Target, a bacterial DUF6970 domain-containing protein: MYRLGILVFFLLLAGCSSGTQSENPKWVDRMIHQFESEPVGNPPQSIWRYEYQGQIVYYVPPQCCDQFSSLYDAGGDVICAPDGGLTGSGDGRCKDFISQRTAETLIWEDPGTR

Starting design, a 77-residue minibinder: GELEELEKYKDDPDIAIIISYAGSKNYGRKYRRKFLKIIREGYSSEQLKKAIRILEKAKSKRHKKMEKALKRILANQ

In silico complex, binder last:
Amino acid sequence: MYRLGILVFFLLLAGCSSGTQSENPKWVDRMIHQFESEPVGNPPQSIWRYEYQGQIVYYVPPQCCDQFSSLYDAGGDVICAPDGGLTGSGDGRCKDFISQRTAETLIWEDPGTR
Amino acid sequence: GELEELEKYKDDPDIAIIISYAGSKNYGRKYRRKFLKIIREGYSSEQLKKAIRILEKAKSKRHKKMEKALKRILANQ
């Protein structure tokens, strides 16, 4: 009786959590669809999530050649280019991003098979 | 070519930033506005003239658009 009550309680909590999904912001999903509609990038495109300066940010690595990368805030606005460009050092507006970023998560990577 | 010509400015990071931005894709109007504000407030007339001379040699639409924007900024200094 006591042990069954605890199991039912835990199952109810698990049932409630099934209503929450880990999903991307809608603008991230739109960016994925845009990349999928284009020729495969060089290198293949990817989207990464980090914590940076107490915020969730999204990073898109630079494309060949001499292009800036992009760092987006959670709302989908570009904050800076952390790297890439002619020097590889980006736009100089977030020089500390590479050393200070945490919680690296791969959001999406182009499989490169089209 | 054009890429080789642009590489001779690697040792001037402020100029390299402008050229790299002009060659890059996938930036929205908000970032462009912010970037141009930084140029207006932080770049000297000498730096703007130098970047303009470099961009005049480039033929792409994005480089031409940046050249025009820098000329407007310079004219207001």
């Amino acid at each position: 009786m006591y042990r069954l009550g605890i199991l039912v309680f835990f199952l109810l909590l698990a049932g409630c959590s099934s209503g929450t999904q880990s999903e991307n912001p809608k603008w991230v999903d739109r960016m994925i669809h845009q990349f999928e509609s284009e020729p495969v990038g060089n290198p293949p495109q990817s989207i990464w999530r980090y914590e940076y300066q107490g915020q969730i940010v999204y990073y898109v690595p630079p494309q060949c050649c001499d292009q800036f990368s992009s760092l987006y805030d959670a709302g989908g606005d570009v904050i800076c280019a952390p790297d890439g460009g002619l020097t590889g050092s980006g736009d100089g507006r977030c020089k500390d991003f590479i050393s200070q970023r945490t919680a690296e998560t791969l959001i999406w990577e182009d499989p490169g098979t089209r | 070519g054009e890429l080789e010509e642009l590489e001779k400015y690697k040792d001037d990071p402020d100029i390299a930033i402008i050229i790299s931005y002009a060659g890059s894709k996938n930036y929205g109007r908000k970032y462009r506005r912010k970037f141009l504000k930084i140029i207006r407030e932080g770049y000297s007339s000498e730096q703007l003239k130098k970047a303009i001379r470099i961009l005049e040699k480039a033929k792409s639409k994005r480089h031409k658009k940046m050249e025009k924007a820098l000329k407007r900024i310079l004219a207001n200094q």

The site is mostly loops, with hydrophobic side chains (F68, V78, L86) among glycines and charged residues such as D91 and R93. The binder's second helix lies against target F68, L86 and D91, the following loop hydrogen-bonds to the backbone of target F68 and S69, and the third helix reaches target D77, V78, D91 and R93. Every structure here, and every gain, loss or tie, is a computational estimate rather than a measurement.

Step 1 changes the binder's S to W at position 24 and K to Y at position 30. S24, in the loop, hydrogen-bonds to the target's F68 backbone, and K30, in the third helix, forms a salt bridge with target D77. Relative to the starting design, this variant probably binds far worse. It has no reliable pose, so I can only infer that tryptophan crowds the loop or that the salt bridge is missed.

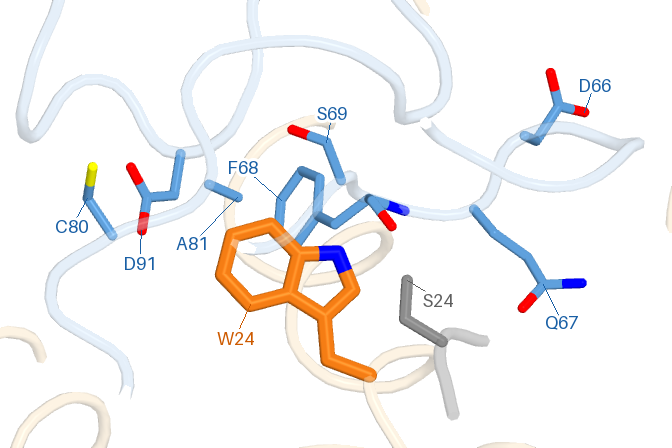
S to W at position 24, overlaid on the earlier pose near target F68 and S69, with the old side chain gray, the new one orange and target residues blue. Dashes in these pictures mark polar contacts in a single prediction; the text counts only contacts that most of the models share.

Step 2 tries S to M at position 20 and S to H at position 24. S20, in the second helix, rests on target F68 and G85 and hydrogen-bonds to the L86 backbone, while S24 bonds to the F68 backbone. Binding-wise, the variant is predicted to be badly impaired. No convincing complex emerges. Both serines sit close to the target's main chain, where larger replacements may not fit.

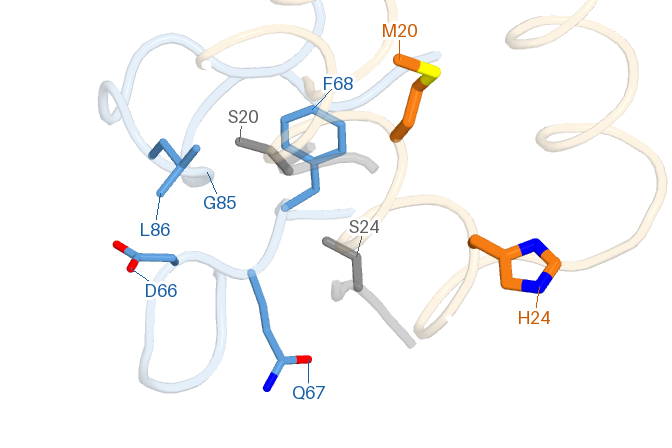
S to M at position 20 and S to H at position 24, overlaid on the earlier pose near target F68, G85 and L86.

Step 3 examines S to E at position 20 with Y to P at position 27. S20 holds the target's L86 backbone, and the loop residue Y27 touches target F68 and V78 and bonds to the S69 backbone. Predicted binding is greatly diminished, and the placement is uncertain. Glutamate may be too long, while proline removes the aromatic ring and could distort the loop.

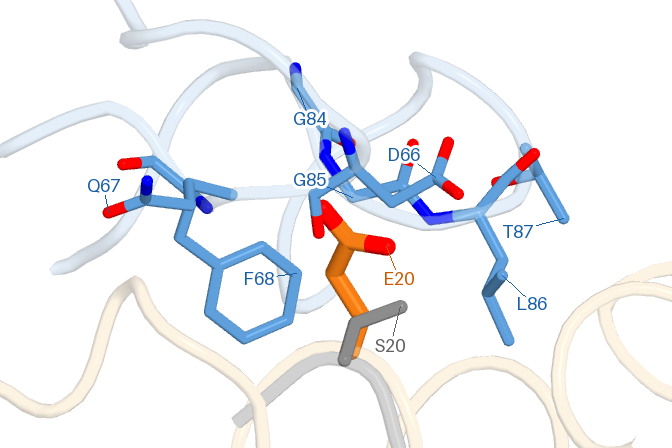
S to E at position 20, overlaid on the earlier pose beside target F68, G85 and L86.

Step 4 makes K to R at position 10 and Y to F at position 31. K10, in the first helix, leans on target L86. Y31, in the third, contacts target V78 and hydrogen-bonds to D91. The effect on binding is a probable large impairment, with no trustworthy pose. Both substitutions look conservative, but phenylalanine lacks the hydroxyl that can bond to D91. I suspect that loss, though the arginine could contribute.

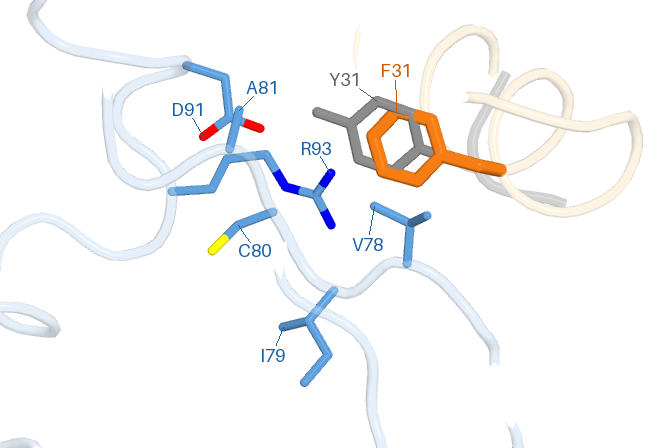
Y to F at position 31, with target V78, I79, C80 and D91.

Step 5 pairs S to G at position 20 with Y to I at position 27, where the old residues flank target F68 and bond to the backbone of L86 and S69, respectively. Predicted affinity falls relative to the starting design, and the binder has no well-defined placement. Neither new residue has a side chain that can hydrogen-bond, and glycine may also loosen the helix.

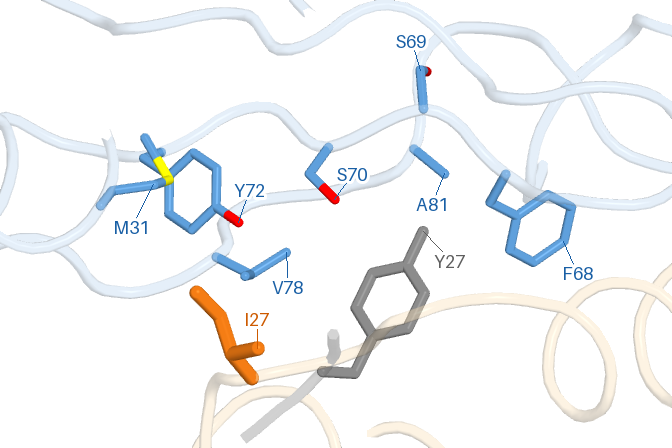
Y to I at position 27, with target F68, S69, S70 and V78.

Step 6 takes S to D at position 20 and K to D at position 34. S20 sits against target F68, G85 and the L86 backbone, whereas K34, in the third helix, has no consistent partner. Swapping these in is expected to give a stronger binder, so both carry forward into the current lead. D20 keeps the serine's contacts and also packs against L86, while D34 still has no steady contact. Binder Y27 gains a hydrogen bond to target S70, though binder I19 and Y21 ease off L86 and F68. A short carboxylate plausibly suits the backbone NH of this loop, but the two substitutions cannot be credited separately.

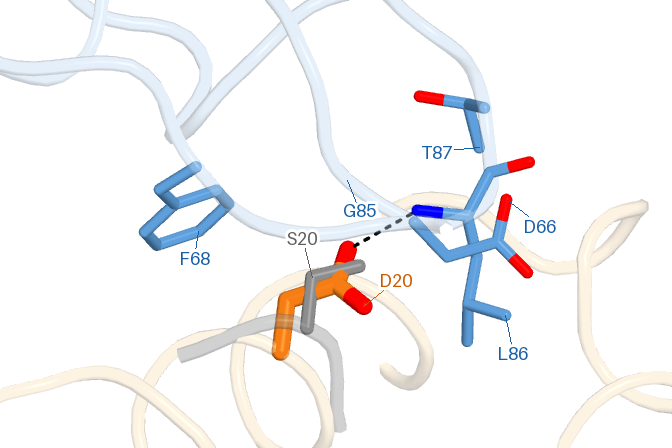
S to D at position 20, with target F68, G85, L86 and T87.

Step 7 changes D to E at position 20 and Y to E at position 27. D20 bonds to the target's L86 backbone, and Y27 touches target F68 and V78 and bonds to S69 and S70. Relative to the current lead, this probably binds much worse, and no dependable pose is found. The extra methylene may push the carboxylate at 20 past its partner, and E27 brings charge to a partly hydrophobic patch.

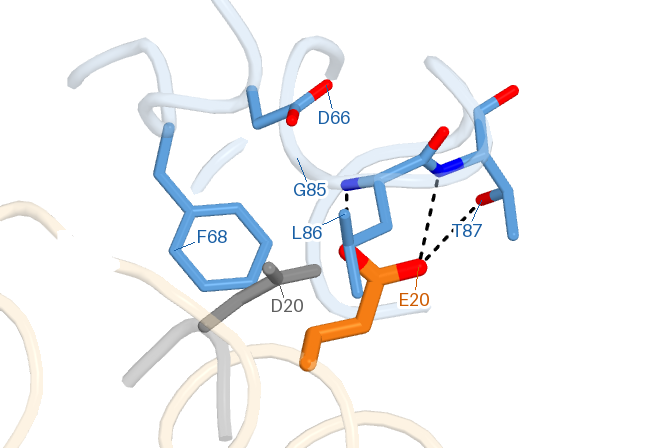
D to E at position 20, with target F68, G85 and L86.

Step 8 combines A to P at position 16 with D to E at position 20. Both old residues belong to the second helix and contact target L86. In binding terms, the variant is computed to be severely impaired, with its docking unresolved. Proline could disrupt the helix, so although glutamate at 20 keeps appearing in poor variants, it may not be the sole cause.

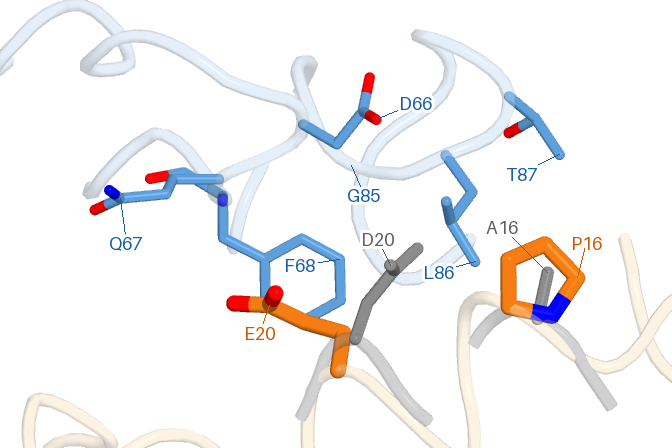
A to P at position 16 and D to E at position 20, overlaid on the earlier pose near target G85, L86 and T87.

Step 9 looks at Y to F at position 21, in the second helix, and I to Y at position 38, in the third. The old side chains only graze target F68 and R93, respectively. Predicted binding is enhanced, and both substitutions join the current lead. F21 packs against F68, while Y38 lies on G92 and R93 and hydrogen-bonds to the G92 backbone. Binder S24 now packs against F68 and binder F35 against D91, while Y27 gives up F68, S69 and S70. The likely gain is better aromatic packing at both spots plus tyrosine's longer, polar reach, though neither substitution is tested alone.

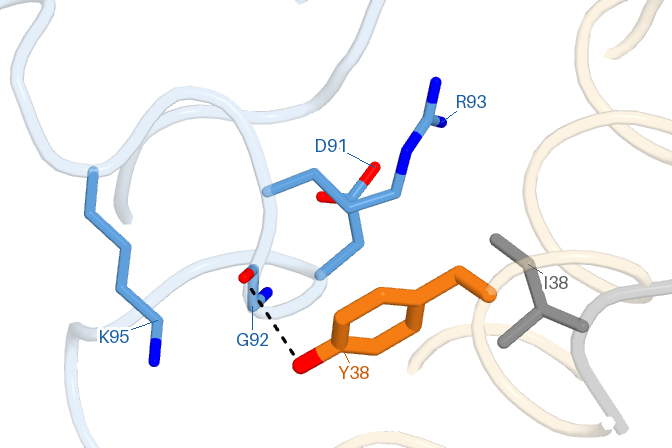
I to Y at position 38, with target D91, G92, R93 and K95.

Step 10 makes F to Y at position 35 and Y to V at position 43. F35, in the third helix, rests on target D91, and the loop residue Y43 has no regular target contact. The probable result is a large impairment, with no credible pose. The contacts don't explain it, although Y43 might support the binder's own fold.

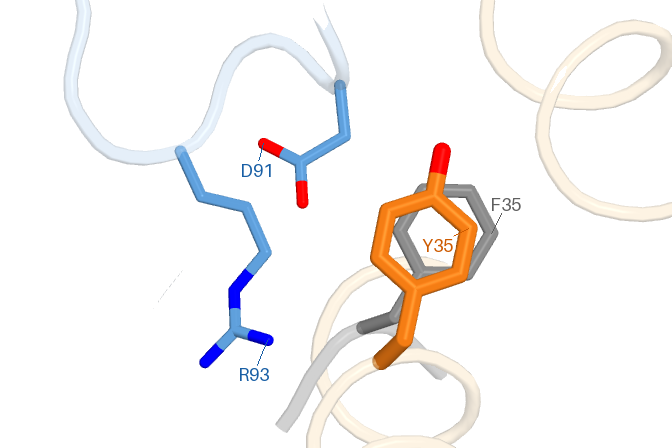
F to Y at position 35, with target D91 and R93.

Step 11 tries S to Q at position 24 together with F to Y at position 35, where the old residues touch target F68 and D91, respectively. Modelled affinity falls relative to the current lead. Yet Q24 bonds to the target's D66 and F68 backbone and packs on Q67 and F68, and Y35 bonds to the D91 backbone and reaches R93. Binder I17 and K30 pick up target G92 and D77, while binder Y31 loses I79. The new hydrogen bonds may not repay the cost of burying polar groups or shifting Y31.

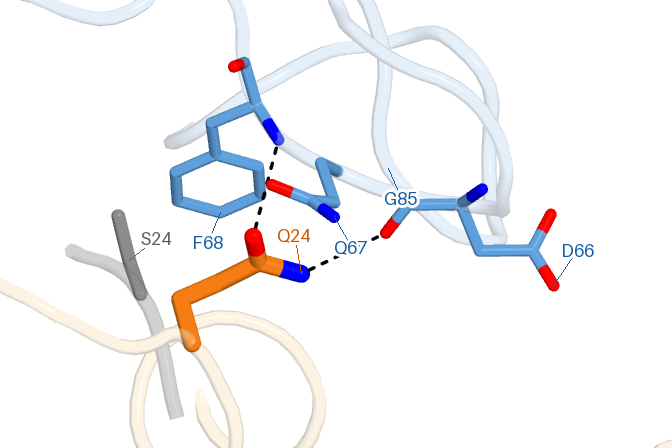
S to Q at position 24, with target D66, Q67 and F68.

Step 12 changes P to N at position 13 and Y to V at position 38. P13, in the second helix, just brushes target T87, and Y38 engages target G92 and R93. Swapping these in is predicted to leave a much weaker binder. N13 hydrogen-bonds to T87, but V38 has no lasting contact. Binder S24, Y31 and F35 lose their packing on F68, I79 and D91, although I19 and Y27 regain L86 and F68. Valine is probably too short to hold this edge of the site.

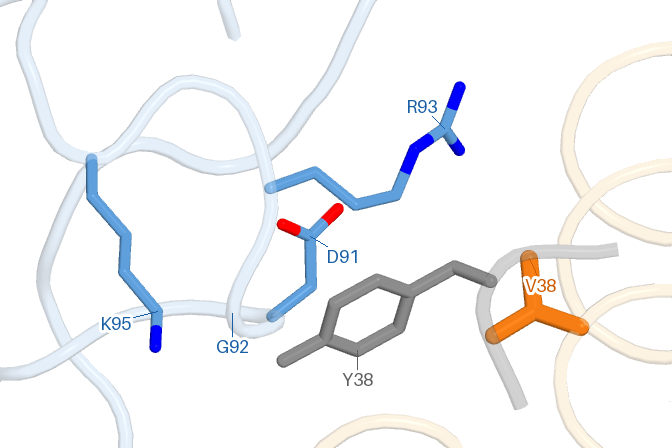
Y to V at position 38, with target D91, G92 and R93.

Step 13 pairs I to F at position 17 with S to R at position 24. I17, in the second helix, touches target D91, and S24 touches target F68. Compared with the current lead, this probably binds far worse, and the pose is unreliable. Both replacements are bulkier and may prop the surfaces apart.

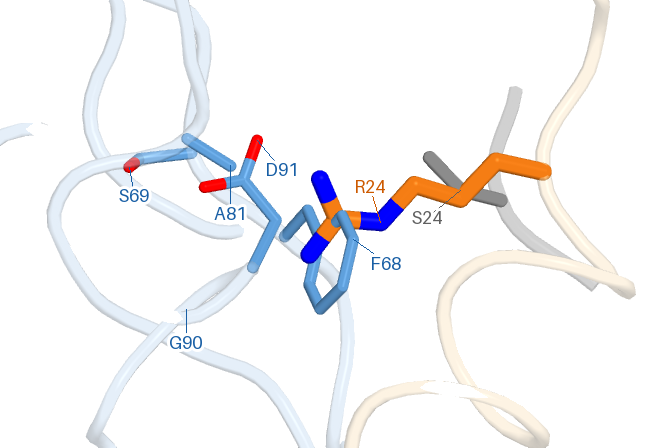
S to R at position 24, overlaid on the earlier pose near target F68, S69 and D91.

Step 14 makes Y to L at position 27 and D to E at position 34. In the current lead, these residues only skim target V78 and R93, respectively. Binding is predicted to be essentially unchanged, and neither substitution is kept. L27 and E34 make the same glancing contacts, suggesting that both positions are now peripheral.

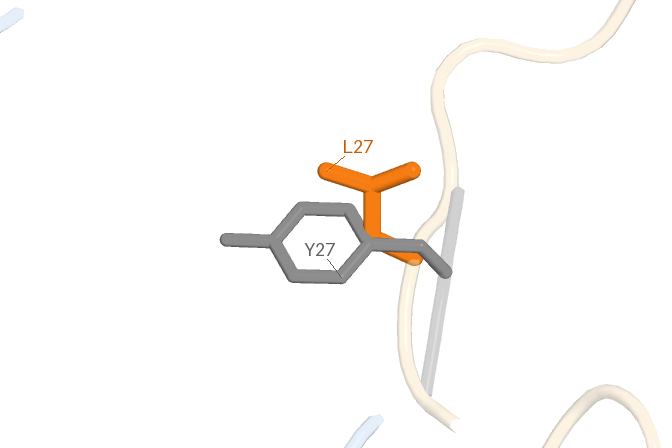
Y to L at position 27, with no target residue close enough to be drawn.

Step 15 examines D to F at position 20 with Y to I at position 31. D20 fits against target F68, G85 and L86, and Y31 spans target V78, I79 and C80 while bonding to D91. Computed binding is sharply diminished, with no settled pose. Neither new side chain can hydrogen-bond, and phenylalanine is probably too large for position 20.

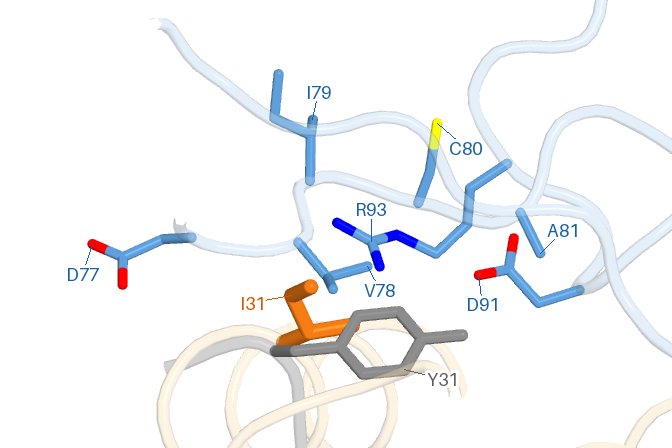
Y to I at position 31, overlaid on the earlier pose near target V78, I79, C80 and D91.

Step 16 takes D to G at position 20 and S to N at position 24. D20 packs on target F68, G85 and L86 and bonds to the L86 backbone, while S24 rests on F68. The effect is a probable large impairment. G20 keeps only a faint touch on F68. N24 contacts target Q67 and F68 and bonds to the F68 backbone, and binder I17 gains G92, but these apparently cannot replace the aspartate's grip.

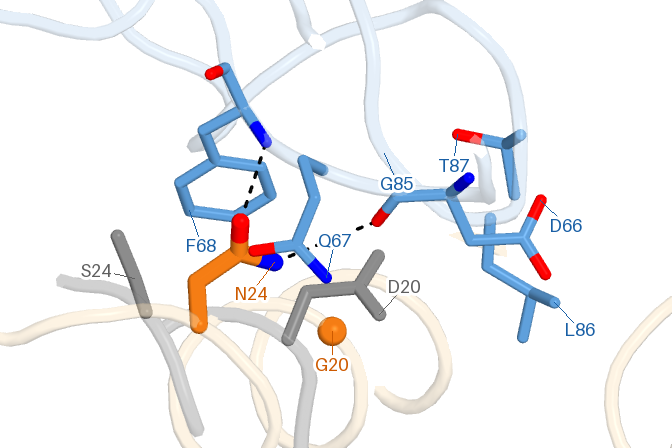
D to G at position 20 and S to N at position 24, with target Q67, F68, G85 and L86.

The best design overall comes from step 9 and carries D20, F21, D34 and Y38. It has a confidently modelled interface and is predicted to bind far better than the start.

Final design: GELEELEKYKDDPDIAIIIDFAGSKNYGRKYRRDFLKYIREGYSSEQLKKAIRILEKAKSKRHKKMEKALKRILANQ

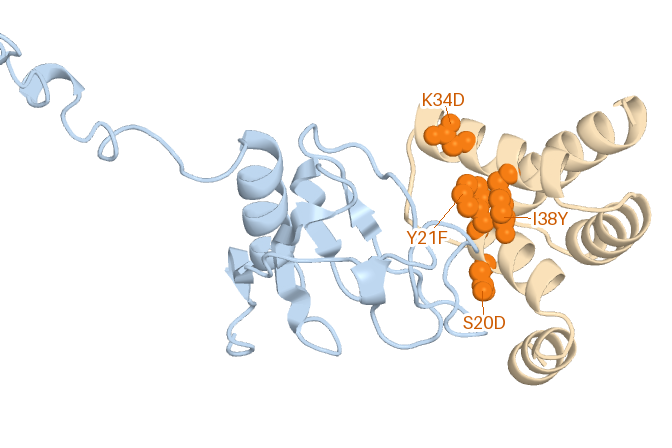
The whole final complex, with the target pale blue, the binder pale orange and the side chains that differ from the start as orange spheres.

For this target, the predictions favor hydrophobic cover for F68 and L86, combined with well-placed hydrogen bonds. Binder position 20 wants a short polar side chain, with aspartate in the best design, to reach the target's L86 backbone. Binder L6 and A16 cover L86, F21 and a small S24 meet F68, and N26 bonds to S69 and S70. Tyrosine suits binder position 31, where it lies across target V78 to C80 and bonds to D91, and position 38, where it reaches G92 and R93. Binder I17 and F35 supply nonpolar packing against D91.

Since every substitution comes paired with another, the cautions are inferences. The predictions argue against glycine or long side chains at binder position 20, anything larger than serine at 24, losing the hydroxyl at 31, adding one at 35, shortening 38, and proline at 16 or 27. Positions 27 and 34 appear to tolerate modest changes in the final design.